Substitutions in a minibinder against dephospho-CoA kinase

The starting design was an 88-residue minibinder with three helices and a highly acidic end. Its target was dephospho-CoA kinase from candidate phyla bacteria, the enzyme that completes coenzyme A synthesis. All structures and effects on binding described here were a model's predictions, and none was measured.

Target sequence: MTQNENVKIIAFVGLTGSGKSAAVQYLSDKGYPKVYFGGVIYAAMEKAGIPIGEENEKTFRVEIREREGEDFVVREIIKQIHELIDAGQKRIIADGIYSWDEYKAMKQEFHSQLDVVAIITPKHLRYHRLLTRSERPQTEATSIERDHMEIETIDKGGPIAMADYFVINDGDKEKLHRNIDAIISEIDF

Starting binder sequence: HRFSDLRALEFLIEEELEVRRQSPRSRGHRAADERLARLLRRLRRLERAAASGSVSPREFRSEVRFIMRDFLIIDDEDDEDDDDDDDD

Structure prediction before any mutation:
């Protein structure tokens, strides 16, 4: 318990085009351990010897929901974080909190040890970045529909609105890095 | 609402696949393209299951949410793999 009180966990959230992935990468490059929500289902399938494929993925998700509950992914991430803590890690990146339910579970488990940082980019700039990027350009119409789906279907709005810190990403990568460094210093990460 | 969400998600995935067909790709993006194609087939199978009544409303909502989440995961992983965009 005293050892756990010295642990700090940082998570980044944001809408598509906000620069969330760049923020995660910047901090990961410093060598902190990271847990990844997006990999949990595939790792569990691999452990069970189940080959990747659309039908196997659907079947596995149904089995996991029935056997372990709909919160399996976040419970597995919580377990991985505790394993890192038990191994002596004090500073952990959590990558891939999307939903309000995932936010609540993570905060319920870690409380003030978890700081959620929202990467905020003005809407017109996010759409411009998505339209003009060299890889996978996305039209404004598509970006609008995607934002609506992310908020309405995934519940991404809650974690962003309830973030502990906000970083405005309206400039270059050096500005983003400086803003992340300021938060790292503020929370003694 | 459910059918509206399914059609919107289908539109998003189809648009992303079309854009990827028109763009140069690294090897890592090719794997993501295959995952997107599988995701679209999952969505279309869900549509057929809903039409036949072989999926409950709760199962339908859960699966739509999972498919959208997987779509976002693929996008986040591609952002990490983009050589030019790591500098954002």
């Amino acid at each position: 318990m005293t050892q756990n009180e010295n642990v700090k966990i940082i998570a980044f959230v944001g809408l598509t085009g906000s620069g969330k992935s760049a923020a995660v990468q910047y901090l990961s490059d410093k060598g902190y351990p990271k847990v990844y929500f997006g990999g949990v289902i595939y790792a569990a399938m691999e452990k069970a010897g189940i080959p990747i494929g659309e039908e196997n993925e659907k079947t596995f998700r149904v089995e996991i929901r029935e056997r372990e509950g709909e919160d399996f992914v976040v419970r597995e991430i919580i377990k991985q974080i505790h394993e890192l803590i038990d191994a002596g890690q004090k500073r952990i990146i959590a990558d891939g909190i999307y939903s309000w339910d995932e936010y609540k579970a993570m905060k319920q488990e870690f409380h003030s040890q978890l700081d959620v940082v929202a990467i905020i980019t003005p809407k017109h700039l996010r759409y411009h970045r998505l339209l003009t990027r060299s890889e996978r350009p996305q039209t404004e119409a598509t970006s609008i529909e995607r934002d609506h789906m992310e908020i309405e279907t995934i519940d991404k709005g809650g974690p962003i609105a309830m973030a502990d810190y906000f970083v405005i990403n309206d400039g270059d990568k050096e500005k983003l890095h400086r803003n992340i460094d300021a938060i790292i210093s503020e929370i003694d990460f | 609402h459910r059918f509206s969400d399914l059609r919107a998600l289908e539109f998003l995935i189809e648009e992303e696949l079309e854009v990827r067909r028109q763009s140069p790709r690294s090897r890592g993006h090719r794997a993501a393209d295959e995952r997107l194609a599988r995701l679209l087939r999952r969505l279309r199978r869900l549509e057929r299951a809903a039409a036949s009544g072989s999926v409950s409303p709760r199962e339908f909502r859960s699966e739509v949410r999972f498919i959208m989440r997987d779509f976002l995961i693929i996008d986040d992983e591609d952002d990490e793999d983009d050589d030019d965009d790591d500098d954002d």

The binder's first helix lay against target Glu145, Arg146 and Met149, while arginines on its second faced target Glu54, Glu55 and Glu57. The third helix set hydrophobic side chains against target Tyr98 and Ile154, then ran its acidic stretch past target Lys20, Arg133 and Arg136. Each trial altered the working design, the best binder so far.

Trial 1 combined Arg38Trp, Glu59Lys, Met68Lys and Asp88Met and produced a large predicted loss. Binder Arg38 had formed a salt bridge with target Glu57, and Met68 had nestled among target Met149, Glu150, Thr153 and Ile154. Removing that bridge or putting a charge in that patch could each be costly, but the variant could not be placed reliably.

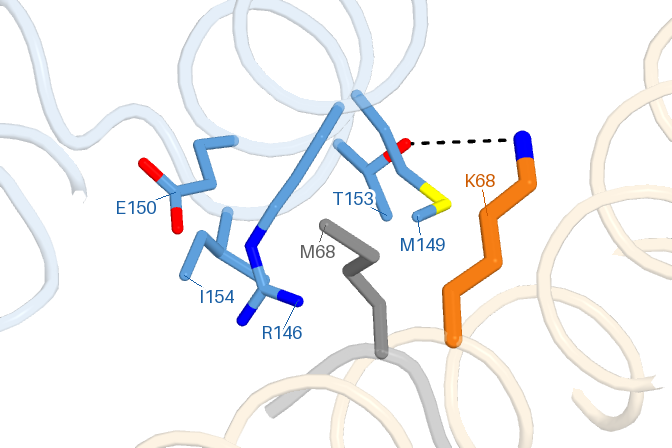
Met68Lys near target Met149, Glu150, Thr153 and Ile154, with the old side chain gray, the new one orange and target residues blue. In every panel, a dashed line is a polar contact in that particular model; a bond that most other predictions lack is treated as absent in the text.

Trial 2, Asp83Glu, left predicted affinity essentially unchanged. The aspartate, late in the third helix, had no consistent partner, whereas the longer glutamate reached target Ala22 and paired with target Lys173. Binder Asp78 meanwhile lost its salt bridge to target Arg136, perhaps cancelling any benefit.

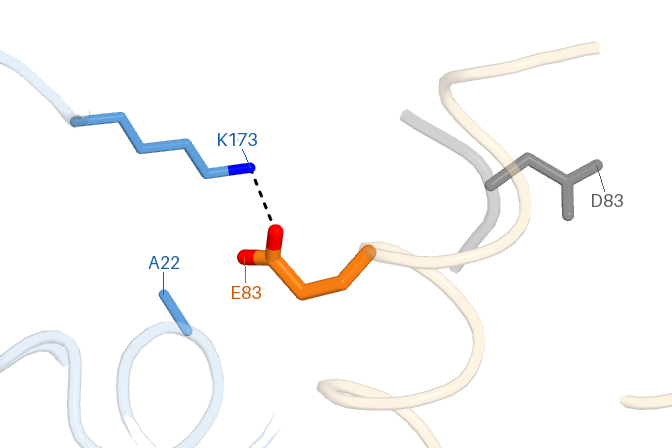
Asp83Glu beside target Ala22 and Lys173, with the old binder overlaid on the new pose.

Trial 3 tested Arg42Leu, which scored level with the working design. Leucine preserved the second helix's contact with target Glu54 and removed a positive charge close to target Arg61. However, binder Asp70 lost its bridge to Arg61 and Asp76 its hydrogen bond to target Tyr98, so the relief may have been offset.

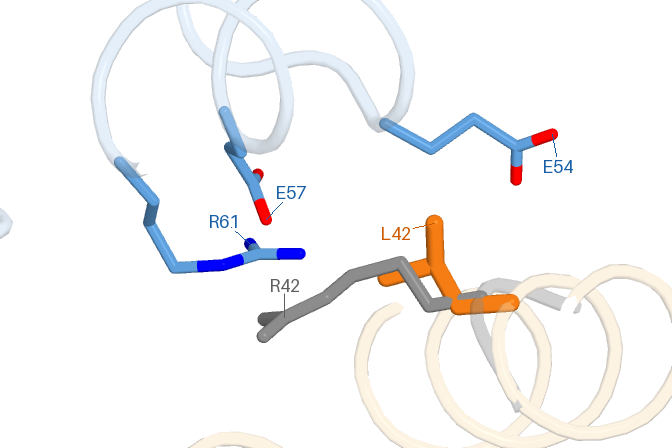
Arg42Leu with target Glu54, Glu57 and Arg61.

Trial 4 brought together Asp5Gly, Met68Leu, Asp79Lys and Asp85Asn, and came out far behind in the prediction. With no dependable pose, only the old contacts offered clues. Binder Asp5 and Asp85 had merely grazed the target, but Asp79 had bridged target Arg133 and Arg136, which would tend to repel lysine. Branched leucine might also have fitted poorly where flexible Met68 had met target Met149 and Ile154.

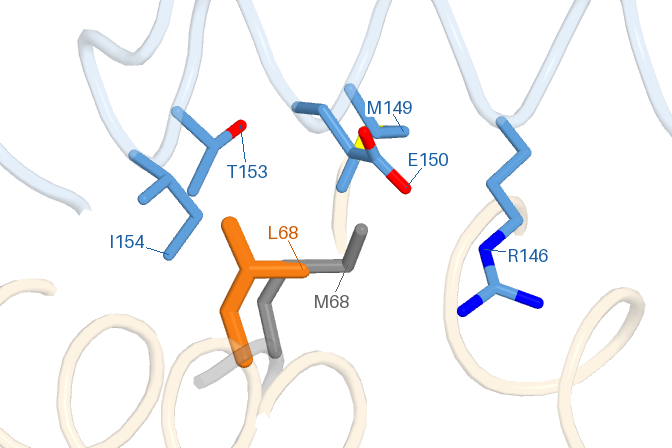
Met68Leu near target Met149, Glu150, Thr153 and Ile154, with the variant overlaid on the earlier pose.

In trial 5, Asp76Ile with Asp79Lys was expected to reduce affinity sharply. Binder Asp76 had paired with target Lys20 and hydrogen-bonded to target Tyr98, and isoleucine can do neither. Together the substitutions removed two negative charges and added a positive one opposite a basic surface. That plausibly explained why no convincing complex emerged, though their shares could not be separated.

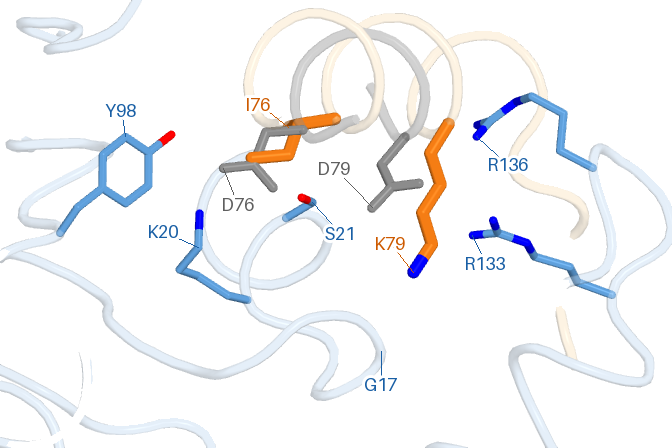
Asp76Ile and Asp79Lys with target Lys20, Tyr98, Arg133 and Arg136.

Trial 6 paired Arg45Lys with Phe71Tyr and scored below the working design. Lysine bridged to target Glu54, where arginine had bridged to Glu55. Tyrosine rested against target Arg146 as phenylalanine had, but binder Leu12 lost touch with target Met149 and Leu72 with target Tyr98. Disturbed packing was a possible cause, although binder Leu9 gained contact with Met149.

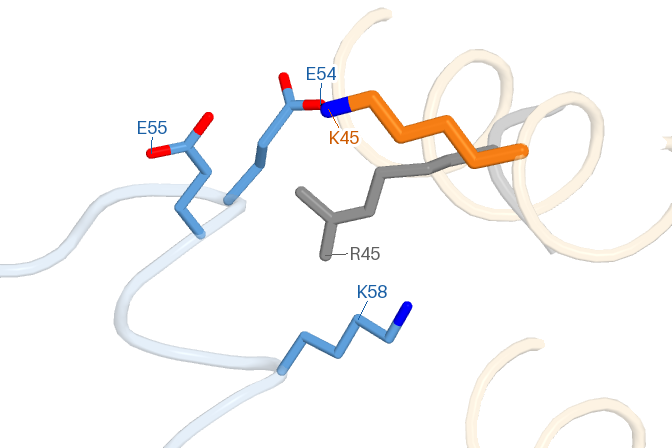
Arg45Lys with target Glu54, Glu55 and Lys58.

Trial 7, Arg25Glu with Arg45Leu, made no appreciable difference to the prediction. Binder Arg25, in a loop, gave up its salt bridge to target Glu135, and position 45 gave up its bridge to target Glu55. Both new side chains only brushed the surface. Exposed ion pairs compete with water, which may be why these seemed dispensable.

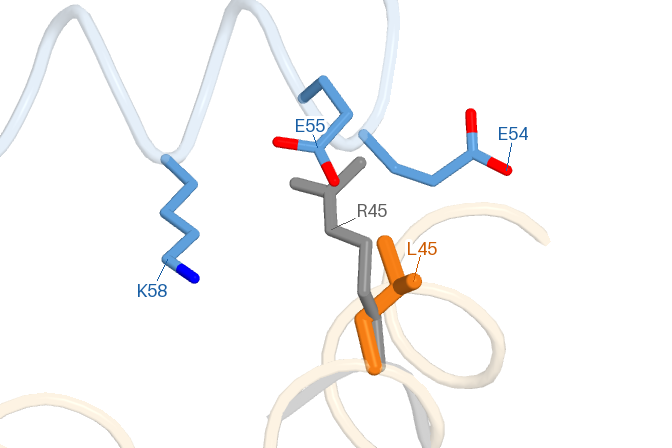
Arg45Leu with target Glu54, Glu55 and Lys58.

Trial 8 introduced Arg25Leu and Glu77Pro, for a steep predicted loss. The model found no trustworthy placement. Since Arg25 had just been replaced without evident cost, suspicion fell on the proline. Binder Glu77 had leaned on target Tyr36 and hydrogen-bonded to it. Proline would remove that bond and, lacking a backbone amide hydrogen, could distort the third helix.

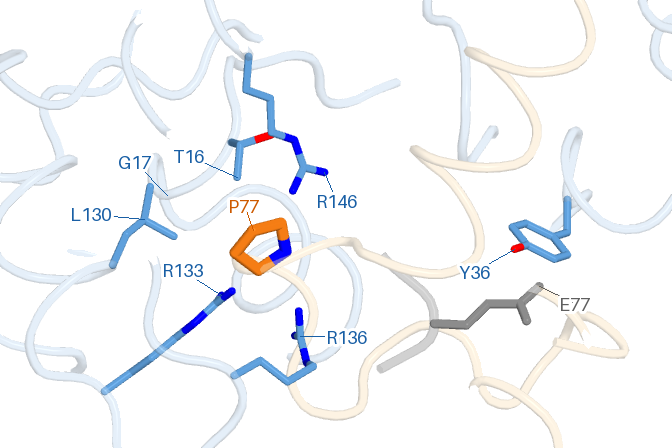
Glu77Pro near target Tyr36, Arg133 and Arg136, with the variant overlaid on the earlier pose.

Trial 9 tried Asp79Tyr and Asp88Gln, and predicted affinity held steady. Tyrosine surrendered the bridges to target Arg133 and Arg136 and settled against target Ser21, while the terminal glutamine had no lasting contact. Position 79 therefore appeared not to need an acid. If Asp79Lys had contributed to the earlier losses, its positive charge was a likelier reason than the missing bridges.

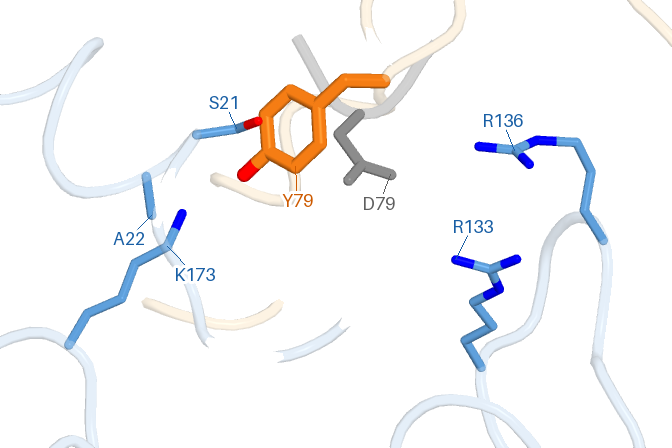
Asp79Tyr with target Ser21, Arg133 and Arg136.

Trial 10 combined Glu15Ala, Asp76Ser, Glu77Gln and Asp88Ser, and came out behind in the prediction. Binder positions 15 and 88 had little contact to lose. Ser76, however, no longer engaged target Lys20 or Tyr98, and Gln77 let go of target Tyr36. Because these replacements were still polar, the result suggested that charge or reach mattered at one or both positions.

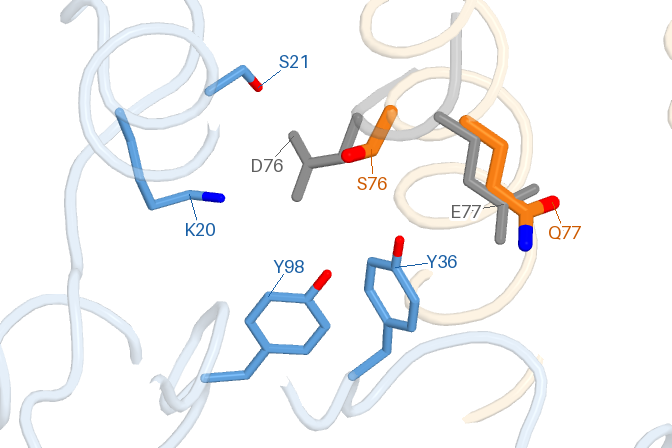
Asp76Ser and Glu77Gln with target Lys20, Ser21, Tyr36 and Tyr98.

Trial 11, Asp75Leu, brought neither a predicted gain nor a loss. Leucine still lay along target Arg146 but lacked the aspartate's salt bridges to it and to target Arg136. Arginine's hydrocarbon stem can accommodate a nonpolar neighbor, and other binder acids remained near Arg136, which may explain the tolerance.

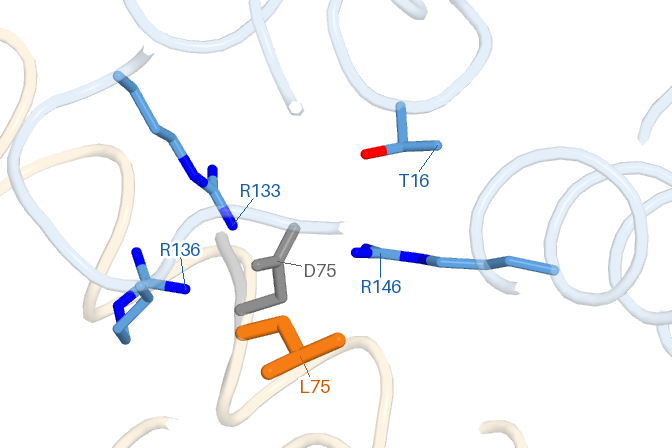
Asp75Leu with target Thr16, Arg133, Arg136 and Arg146.

Trial 12 used Glu59Lys and Asp88Gly, and scored about the same as the working design. Binder position 59 had no persistent partner with either charge, and the last residue lost only a faint contact with target Asp172 and Lys173. This made Arg38Trp and Met68Lys the likelier sources of the predicted loss in trial 1.

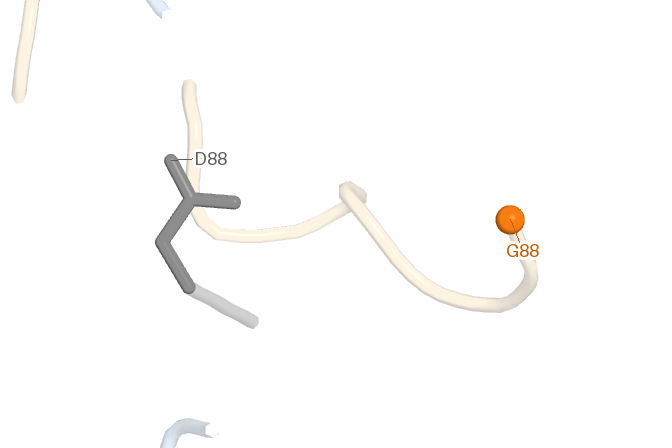
Asp88Gly, with the old binder overlaid on the new pose and no target residue close enough to draw.

Trial 13 made Arg45Lys alone, with no meaningful change in predicted affinity. Lysine kept the positive charge and bridged both target Glu54 and Glu55. By inference, the loss in trial 6 came from Phe71Tyr or from the pairing, possibly because the added hydroxyl fitted poorly near target Arg146. The starting binder remained the working design.

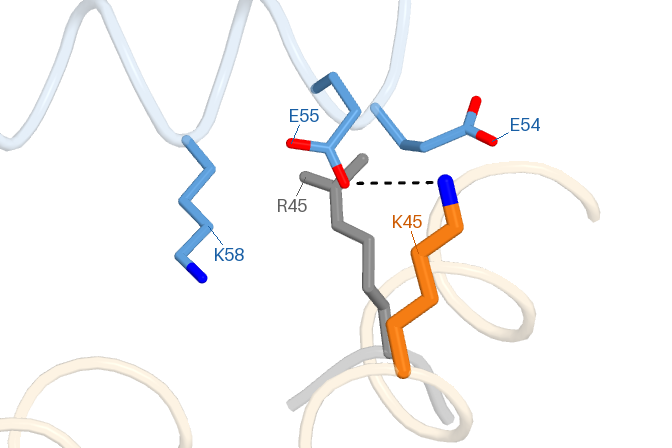
Arg45Lys beside target Glu54, Glu55 and Lys58.

Trial 14, Ala8Arg, was expected to enhance affinity. The first-helix alanine had touched target Glu145 and Met149. Arginine retained those contacts and added salt bridges to target Glu145 and Glu152. Its long stem and charged tip apparently suited a spot where a methionine was flanked by acids. Arg8 was carried forward in the new working design.

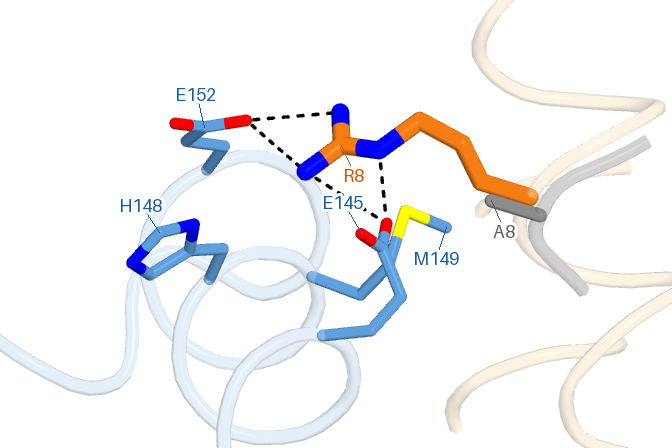
Ala8Arg with target Glu145, His148, Met149 and Glu152.

Trial 15 paired Asp70Glu with Asp82Arg and finished even with that design in the prediction. Arg82 turned a like-charge encounter with target Glu135 into a salt bridge, but forfeited the bridge to target Arg136. Glu70 met target Tyr42 and no longer paired with target Arg61. Contacts seemed to have been traded without net benefit, and neither substitution was kept.

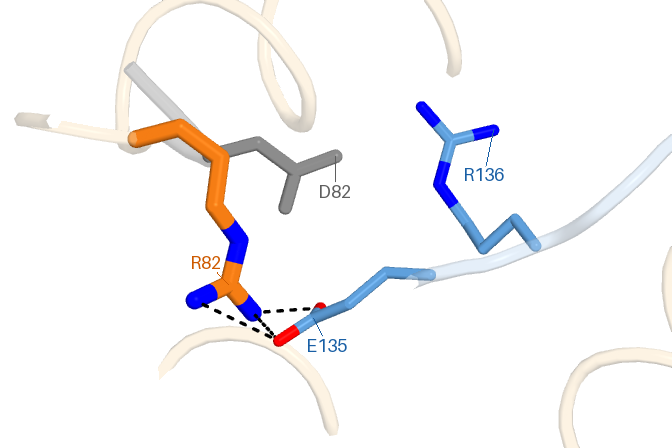
Asp82Arg with target Glu135 and Arg136.

Trial 16 combined Phe66Asp and Arg69Tyr, giving a predicted gain. In the working design, binder Phe66 had rested against target Arg65. Aspartate formed a salt bridge with that arginine and also touched target Arg61. Binder Arg69 had contacted target Tyr98, hydrogen-bonded to the backbone of target Gly96 and bridged to target Glu102. Tyrosine gave up those polar links, but laid its ring against Tyr98, Glu102 and target Ile154 and made a hydrogen bond to Glu102. Better charge matching, fuller packing or both could have been responsible. Both substitutions joined the working design.

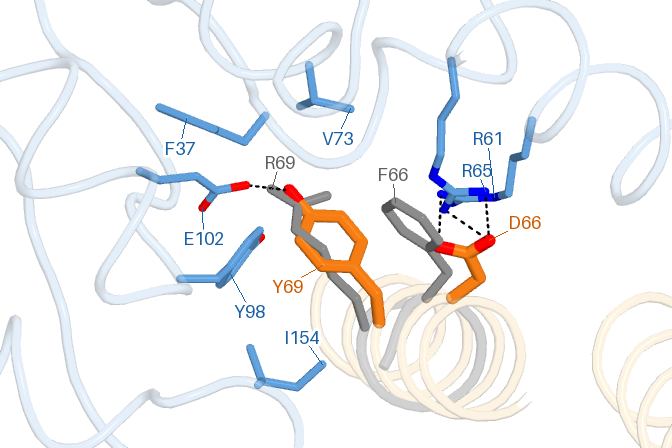
Phe66Asp and Arg69Tyr with target Arg61, Arg65, Tyr98, Glu102 and Ile154.

Trial 17 made Phe71Leu, Leu72Val, Ile73Val and Asp84Arg, and scored above the working design. Binder Leu71 formed a backbone hydrogen bond with target Arg146 in place of the ring's contact. Binder Val72 stayed against target Tyr98 and Glu150 while leaving Lys156, and binder Val73 still met target Gly38. Arg84 only skimmed target Gln25. Further along the third helix, binder Glu80 and Asp83 gained hydrogen bonds to target Ser21 and Ala22. Smaller side chains may have let the helix seat differently, but no substitution was isolated, and all four were kept.

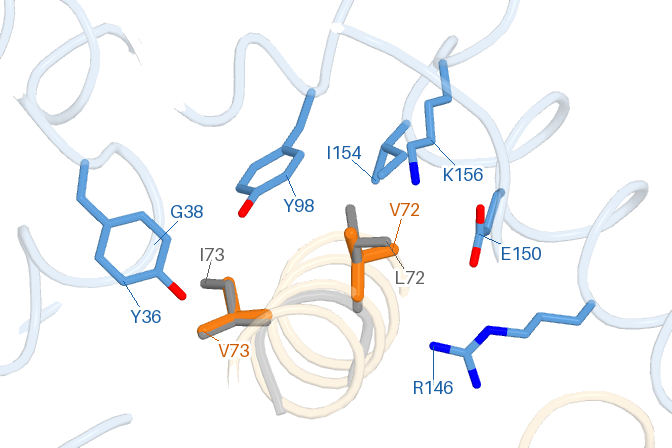
Leu72Val and Ile73Val with target Gly38, Tyr98, Glu150 and Lys156.

That variant was the best overall and came out far ahead of the start in the prediction, with a confidently modelled interface. It carried Ala8Arg, Phe66Asp, Arg69Tyr, Phe71Leu, Leu72Val, Ile73Val and Asp84Arg.

Final binder sequence: HRFSDLRRLEFLIEEELEVRRQSPRSRGHRAADERLARLLRRLRRLERAAASGSVSPREFRSEVRDIMYDLVVIDDEDDEDDDRDDDD

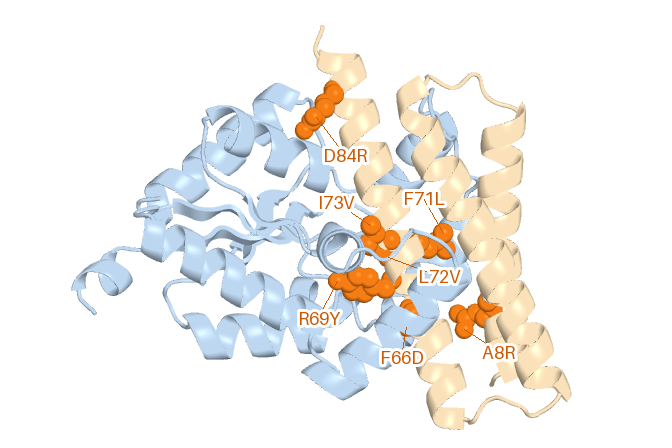
The whole final complex, with the target pale blue, the binder pale orange and side chains that differ from the start as orange spheres.

For this target, the predictions favored a binder whose third helix carried most of the interface, supported by the first. Arginine at binder position 8, facing target Glu145 and Glu152, was the only substitution with a predicted gain of its own. The central stretch did best with an acid at 66 beside target Arg61 and Arg65, tyrosine at 69 against target Tyr98 and Glu102, and modest aliphatic side chains at 71 to 73, though these preferences came from grouped changes. The predictions also favored keeping Met68 against target Met149 and Ile154, Asp76 by target Lys20 and Tyr98, and Glu77 by target Tyr36, since every variant altering them scored lower.

Binder positions 25, 42, 45, 59, 75 and 88 tolerated replacement, and drawing an extra salt bridge did not guarantee a predicted gain. The choices to avoid, each seen only alongside other substitutions, were lysine or leucine at 68, tyrosine at 71, uncharged residues at 76 and 77 (especially proline at 77), lysine at 79 opposite the target's arginines, and possibly tryptophan at 38.